The target is an acyl-CoA thioester hydrolase from Alphaproteobacteria.

Target sequence: MAGIVYYANYLKFIERARSEWVRSLGVDQRQLKDEAGVVFAVRRIEADYLAPARFEDELTVTTALHAVTPARLVLDQTVSRADAALFQARVTLVAMDGRGAPVRLPAALRAAL

Starting antibody Fv, with VH and VL each numbered sequentially: VH: EVQLVQSGAEVKKPGSSVKVSCKASGGTFSNLAISWVRQAPGQGLEWMGGISLDPDTTNYAQKFQGRVTITADESTSTAYMELSSLRSEDTAVYYCARGNPLNPFLLRSWGQGTLVTVSS VL: NFMLTQPHSVSESPGKTVTISCTRSSGDDKEYLIYWYQQRPGSAPTTVIYRNDERPSGVPDRFSGSIDSSSNSASLTISGLKTEDEADYYCQSHDSFKNLFVFGGGTKLTVL

All structures and binding effects here are computed, and none is measured.

## Round 1

The variant with VL Leu33→Tyr and VL Arg51→Gln shows greatly reduced predicted binding. In the starting design, which serves as the reference, VL Leu33 lies against target Leu65, His66 and Ala67, while VL Arg51 rests on target Leu113 and hydrogen-bonds to its backbone. The variant cannot be placed reliably, so crowding by tyrosine and a lost hydrogen bond are only possibilities.

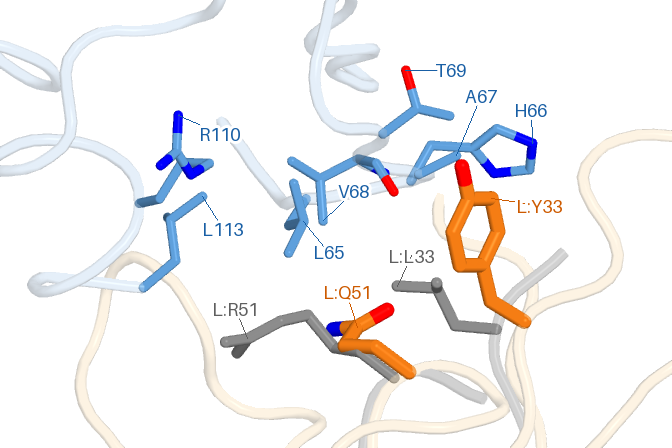
VL Leu33→Tyr and Arg51→Gln overlaid on the reference pose, with old side chains gray, new ones orange, and target residues including Leu65, His66 and Leu113 blue. In every panel, a dashed line is a polar contact in that particular model; some don't hold up in repeat predictions, and the text doesn't count them.

## Round 2

Computed for VH Leu102→Phe with VL Leu33→Tyr: much weaker binding than the reference. VH Leu102 ordinarily nestles against target Trp21 and Leu25 and shares a backbone hydrogen bond with target Leu65. The variant's position is again uncertain. VL Tyr33 is common to both large losses, which makes it suspect, although neither round isolates it.

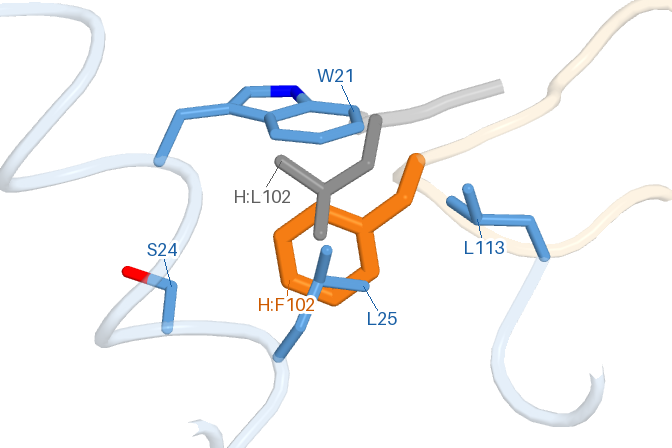
VH Leu102→Phe beside target Trp21, Ser24, Leu25 and Leu113.

## Round 3

Pairing VH Leu102→Ile with VL Phe97→Ile is predicted to be unfavorable. In the reference, VL Phe97 spreads over target Asp76, Gln88, Ala89 and Arg90. Isoleucine keeps both sites hydrophobic but branches close to the backbone, suggesting that shape matters at one or both. No dependable pose is available to check this.

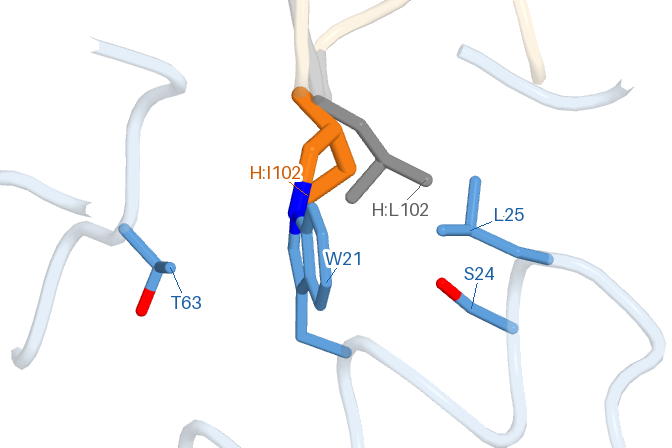
VH Leu102→Ile beside target Trp21, Ser24, Leu25 and Thr63.

## Round 4

Provided VH Pro55→Tyr and VL Asn99→Leu are present, the binder's hold is expected to tighten. VL Asn99 has no lasting partner, whereas leucine meets target Thr62, whose methyl group may suit a nonpolar neighbor. VH position 55 only skims the target before and after. VL Ser96 gains a hydrogen bond to target His66 and packing against target His66 and Asp76, while VH Leu102 loses its backbone bond. The credit cannot be divided, and both edits enter the reference.

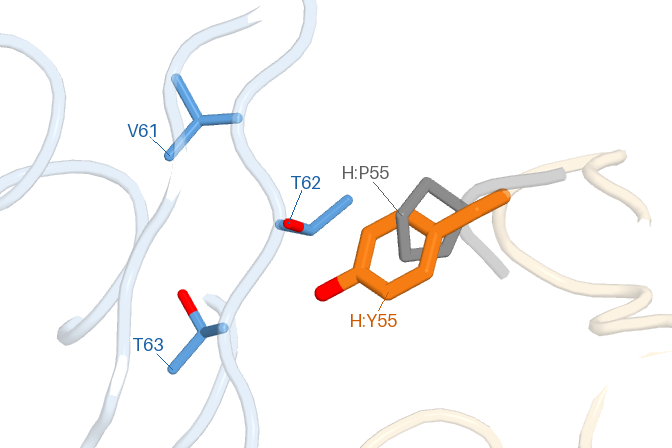
VH Pro55→Tyr beside target Val61, Thr62 and Thr63.

## Round 5

The computed binding call for VL Leu33→Ile with VL Leu99→His is a loss. VL Ile33 keeps the same partners, but the more polar VL His99 leaves target Thr62, and VL Ser96 loses its bond to target His66. VH Tyr55 picks up target Thr62 and Thr63, apparently without compensating. The contacts point toward VL position 99, though both edits may contribute.

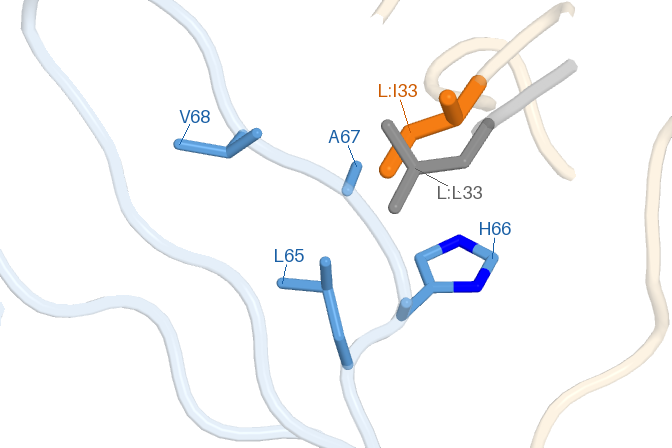
VL Leu33→Ile beside target Leu65, His66, Ala67 and Val68.

## Round 6

The VH Leu106→Arg variant shows improved predicted binding and becomes the reference. Leucine grazes target Leu113, and arginine only brushes target Ala111 and Leu113. Elsewhere, VL Phe97 adds contact with target Gln77. These small changes hardly explain the gain. Possibly a positive charge suits the end of the target's C-terminal helix, where carbonyl oxygens are exposed.

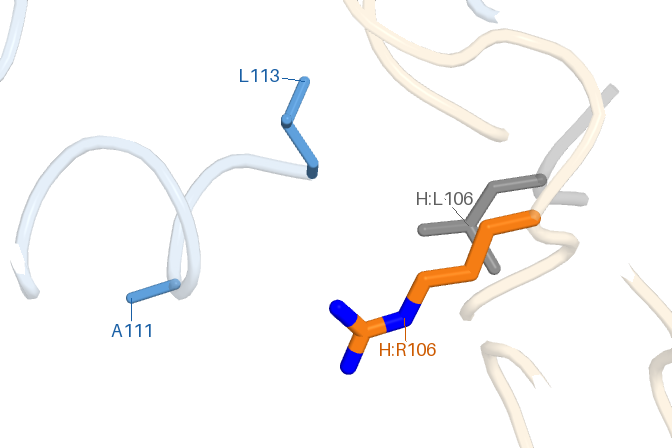
VH Leu106→Arg beside target Ala111 and Leu113.

## Round 7

Computed for VL Glu54→Tyr with VL Phe97→Arg: essentially unaltered binding. VL position 54 gives up its salt bridge to target Arg110. VL Arg97 trades the ring's broad packing for a salt bridge to target Asp76, while sitting near the like charge of target Arg90. VL Arg51 no longer sits close to target Arg110. Gains and costs may cancel, and neither edit is kept.

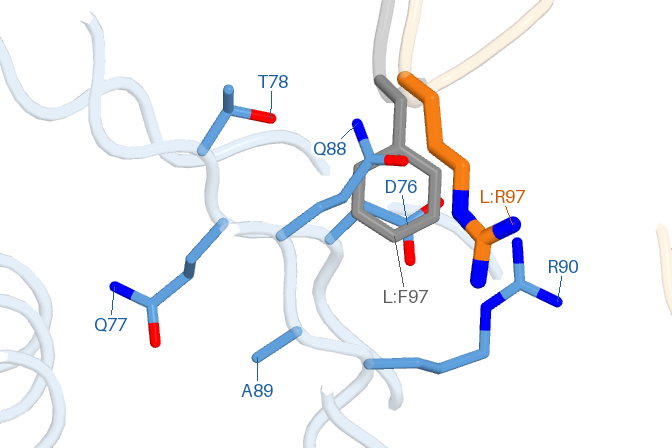
VL Phe97→Arg with target residues including Asp76, Gln88 and Arg90.

## Round 8

VL Ser96→Arg together with VL Leu99→Ser is modelled as strongly unfavorable. In the reference, the small VL Ser96 hydrogen-bonds to target His66 and Asp76, and VL Leu99 covers target Thr62. Arginine may be too bulky for the first site and serine too short for the second, but the variant has no trustworthy placement to confirm either idea.

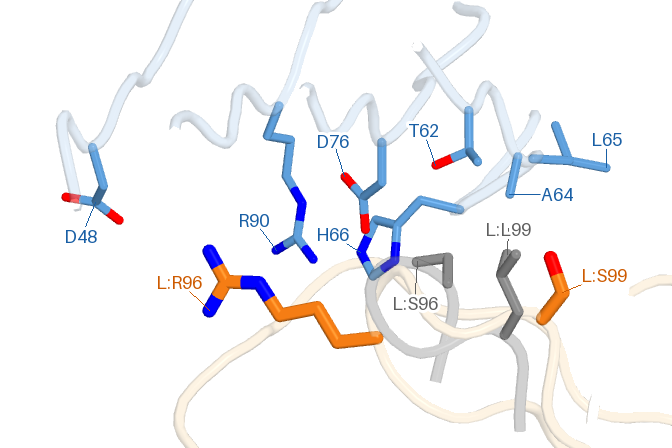
VL Ser96→Arg and Leu99→Ser overlaid on the reference pose, near target Thr62, His66 and Asp76.

## Round 9

With VH Asp54→Phe present, the binder's hold is expected to stay about the same. Aspartate scarcely reaches target Ser24, while phenylalanine settles against it, as does VH Pro101. Covering this small polar residue seems to add little, and the reference stands.

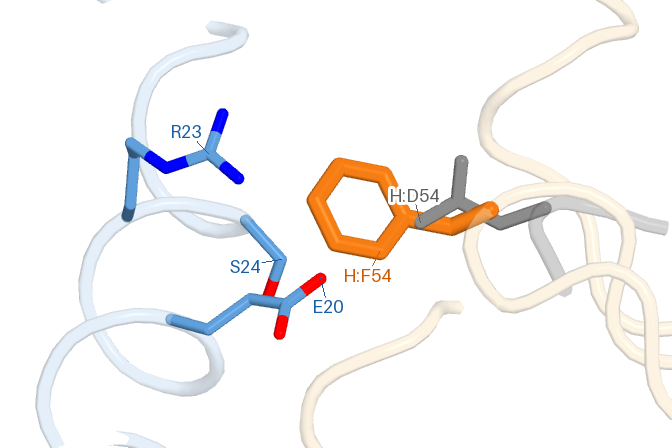
VH Asp54→Phe beside target Glu20, Arg23 and Ser24.

## Round 10

The predicted binding call for VL Glu31→Thr with VL Glu54→Leu is no appreciable change. The glutamates' salt bridges to target Arg72 and Arg110, respectively, disappear. VL Thr31 and VL Asp29 now hydrogen-bond to target His66, while VL Ser96 stops doing so. Either the bridges contribute little or the new contacts offset them. Neither edit is carried forward.

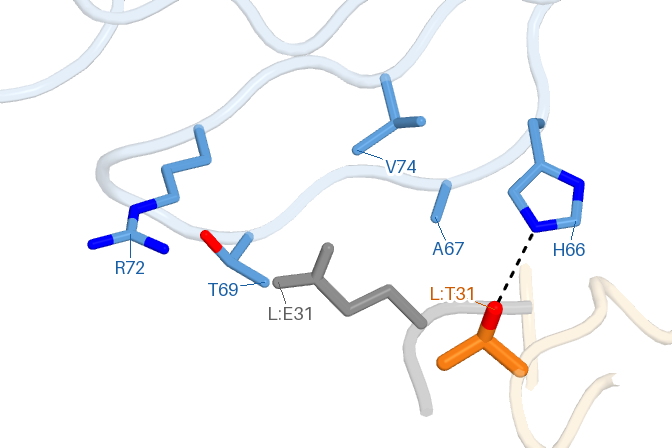
VL Glu31→Thr with target residues including His66, Ala67 and Arg72.

## Round 11

The variant with VH Asn31→Ile and VH Leu102→Tyr shows reduced predicted binding. VH position 31 makes no persistent contact in either form. VH Tyr102 keeps target Leu25 and hydrogen-bonds to the backbone of target Ser24, but abandons target Trp21 and Leu113. VH Asn100 also loses its bond to target Ala112. The larger, more polar ring probably fits this hydrophobic patch poorly.

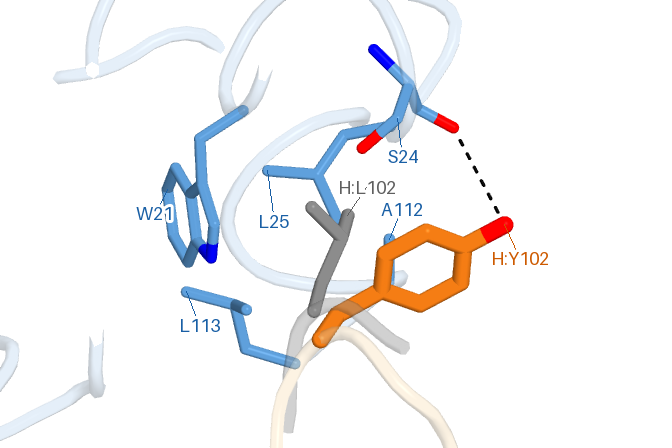
VH Leu102→Tyr beside target Trp21, Ser24, Leu25, Ala112 and Leu113.

## Round 12

Computed for VH Asn103→Val with VL Tyr32→Phe: weaker binding. VH Asn103 touches target Leu65 and Leu113 and hydrogen-bonds to the latter's backbone. Valine, lacking the amide, retains only the packing against target Leu113, and the bond from VH Asn100 to target Ala112 also goes. VL position 32 stays marginal, so the VH edit is the likelier cause.

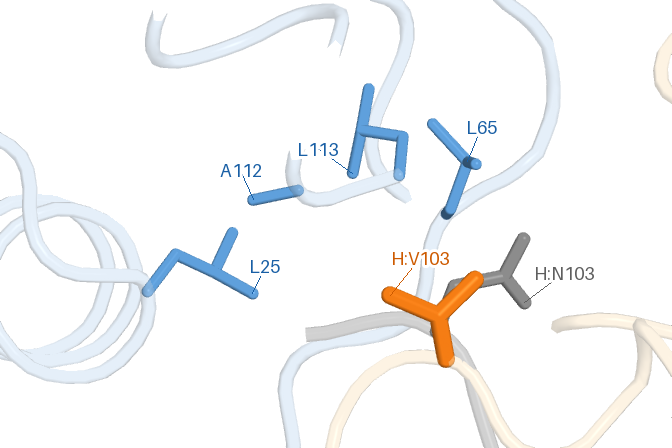
VH Asn103→Val beside target Leu25, Leu65, Ala112 and Leu113.

## Round 13

Combining VH Arg106→Asp with VL Asp29→Tyr is predicted to be highly unfavorable. VL Asp29 leans on target His66 and forms a salt bridge with target Arg90, and tyrosine does neither. VH Asp106 reverses the charge near the target's C-terminus, and VH Leu102 slips off target Trp21 and Leu113. Poorer charge matching at either edited site could underlie the loss.

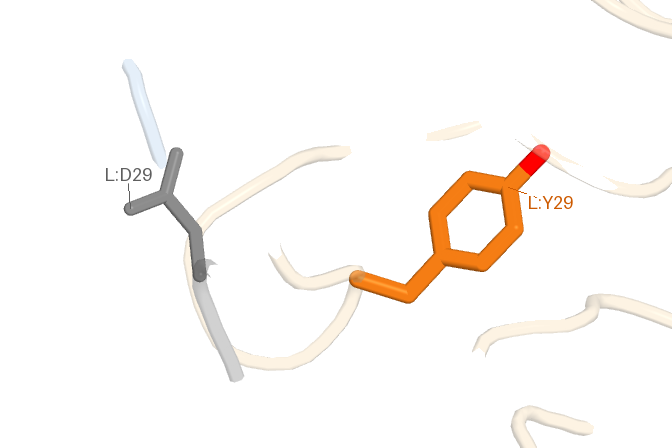
VL Asp29→Tyr, with the reference binder overlaid on the new pose and no target residue near enough to draw.

## Round 14

Provided VL Leu33→Asp and VL Phe97→Val are present, the modelled hold loosens. VL Asp33 keeps target Ala67 but loses target Leu65 and His66, and VL Val97 reaches only target Asp76 and Gln88. VL Leu99 also parts from target Thr62. Reduced coverage of the target's strands is a plausible cause, with neither edit singled out.

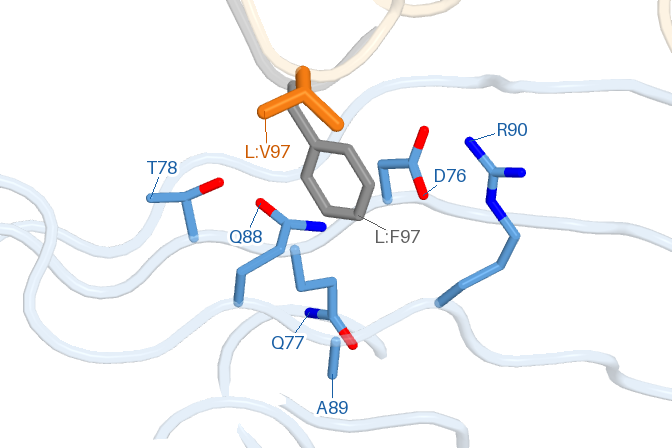
VL Phe97→Val with target residues including Asp76, Gln77, Gln88 and Arg90.

## Round 15

The computed binding call for VH Asp54→Phe with VH Pro101→Ala is a gain, and both edits join the reference. VH Phe54 now lies along target Glu20, Arg23 and Ser24. VH Ala101, like the proline, makes only glancing contact, but the backbone of VH Leu102 gains a hydrogen bond to target Trp21. Phenylalanine alone is neutral in round 9, so alanine makes the difference, by itself or in partnership. Removing proline may let the loop settle against the helix.

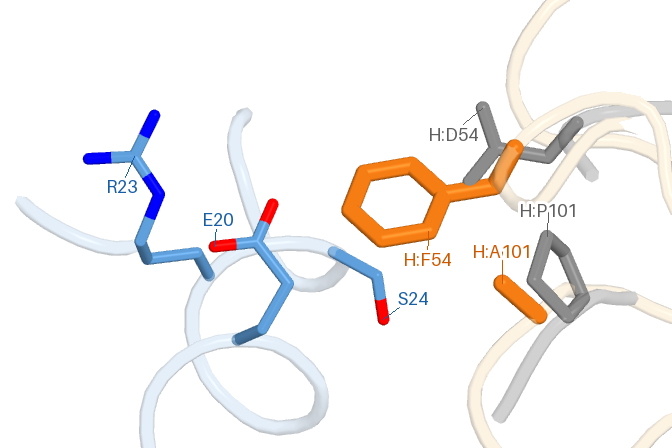
VH Asp54→Phe and Pro101→Ala beside target Glu20, Arg23 and Ser24.

## Round 16

The variant with VL Asp28→Glu and VL Leu99→Val shows reduced predicted binding. VL position 28 has no stable partner either way. The shorter VL Val99 misses target Thr62, and VH Tyr55 takes up target Thr62 and Thr63, as in round 5. This suggests that leucine's reach matters as well as its nonpolar character.

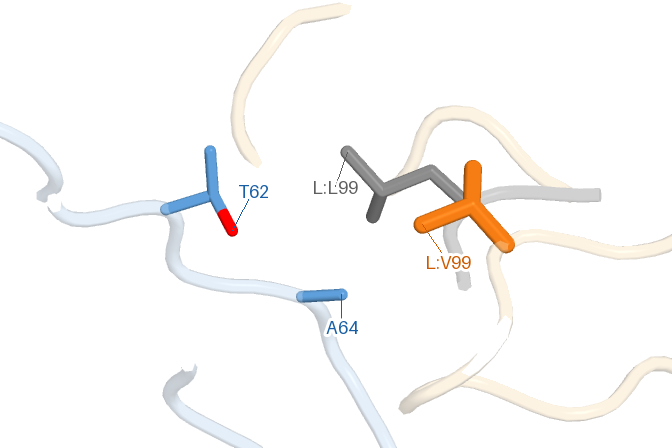
VL Leu99→Val beside target Thr62 and Ala64.

## What the target wants

The round 15 design ranks highest, with predicted binding far better than the start. It carries VH Asp54→Phe, Pro55→Tyr, Pro101→Ala and Leu106→Arg, plus VL Asn99→Leu.

Its sequence: VH: EVQLVQSGAEVKKPGSSVKVSCKASGGTFSNLAISWVRQAPGQGLEWMGGISLFYDTTNYAQKFQGRVTITADESTSTAYMELSSLRSEDTAVYYCARGNALNPFRLRSWGQGTLVTVSS VL: NFMLTQPHSVSESPGKTVTISCTRSSGDDKEYLIYWYQQRPGSAPTTVIYRNDERPSGVPDRFSGSIDSSSNSASLTISGLKTEDEADYYCQSHDSFKLLFVFGGGTKLTVL

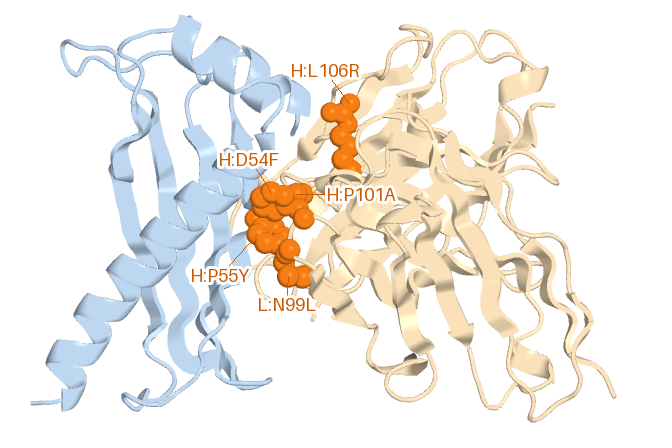
The final complex, with the target pale blue, the binder pale orange, and side chains that differ from the start as orange spheres.

On the target's helices, the predictions favor leucine at VH 102 against target Trp21, Leu25 and Leu113, with VH Asn100, Asn103 and Arg108 hydrogen-bonding to the target's C-terminal backbone. They also favor arginine at VH 106, and alanine at VH 101 alongside phenylalanine at VH 54.

On the strands, they favor leucines at VL 33 and 99, a broad ring at VL 97, a small hydrogen-bonding side chain at VL 96, and an acid at VL 29 facing target Arg90. The glutamates at VL 31 and 54 appear more replaceable.

The predictions argue against aromatics at VH 102 or VL 33, a nonpolar VH 103, an acid at VH 106 or VL 33, bulk at VL 96, and short or polar residues at VL 99. These cautions all come from paired edits, so each remains an inference.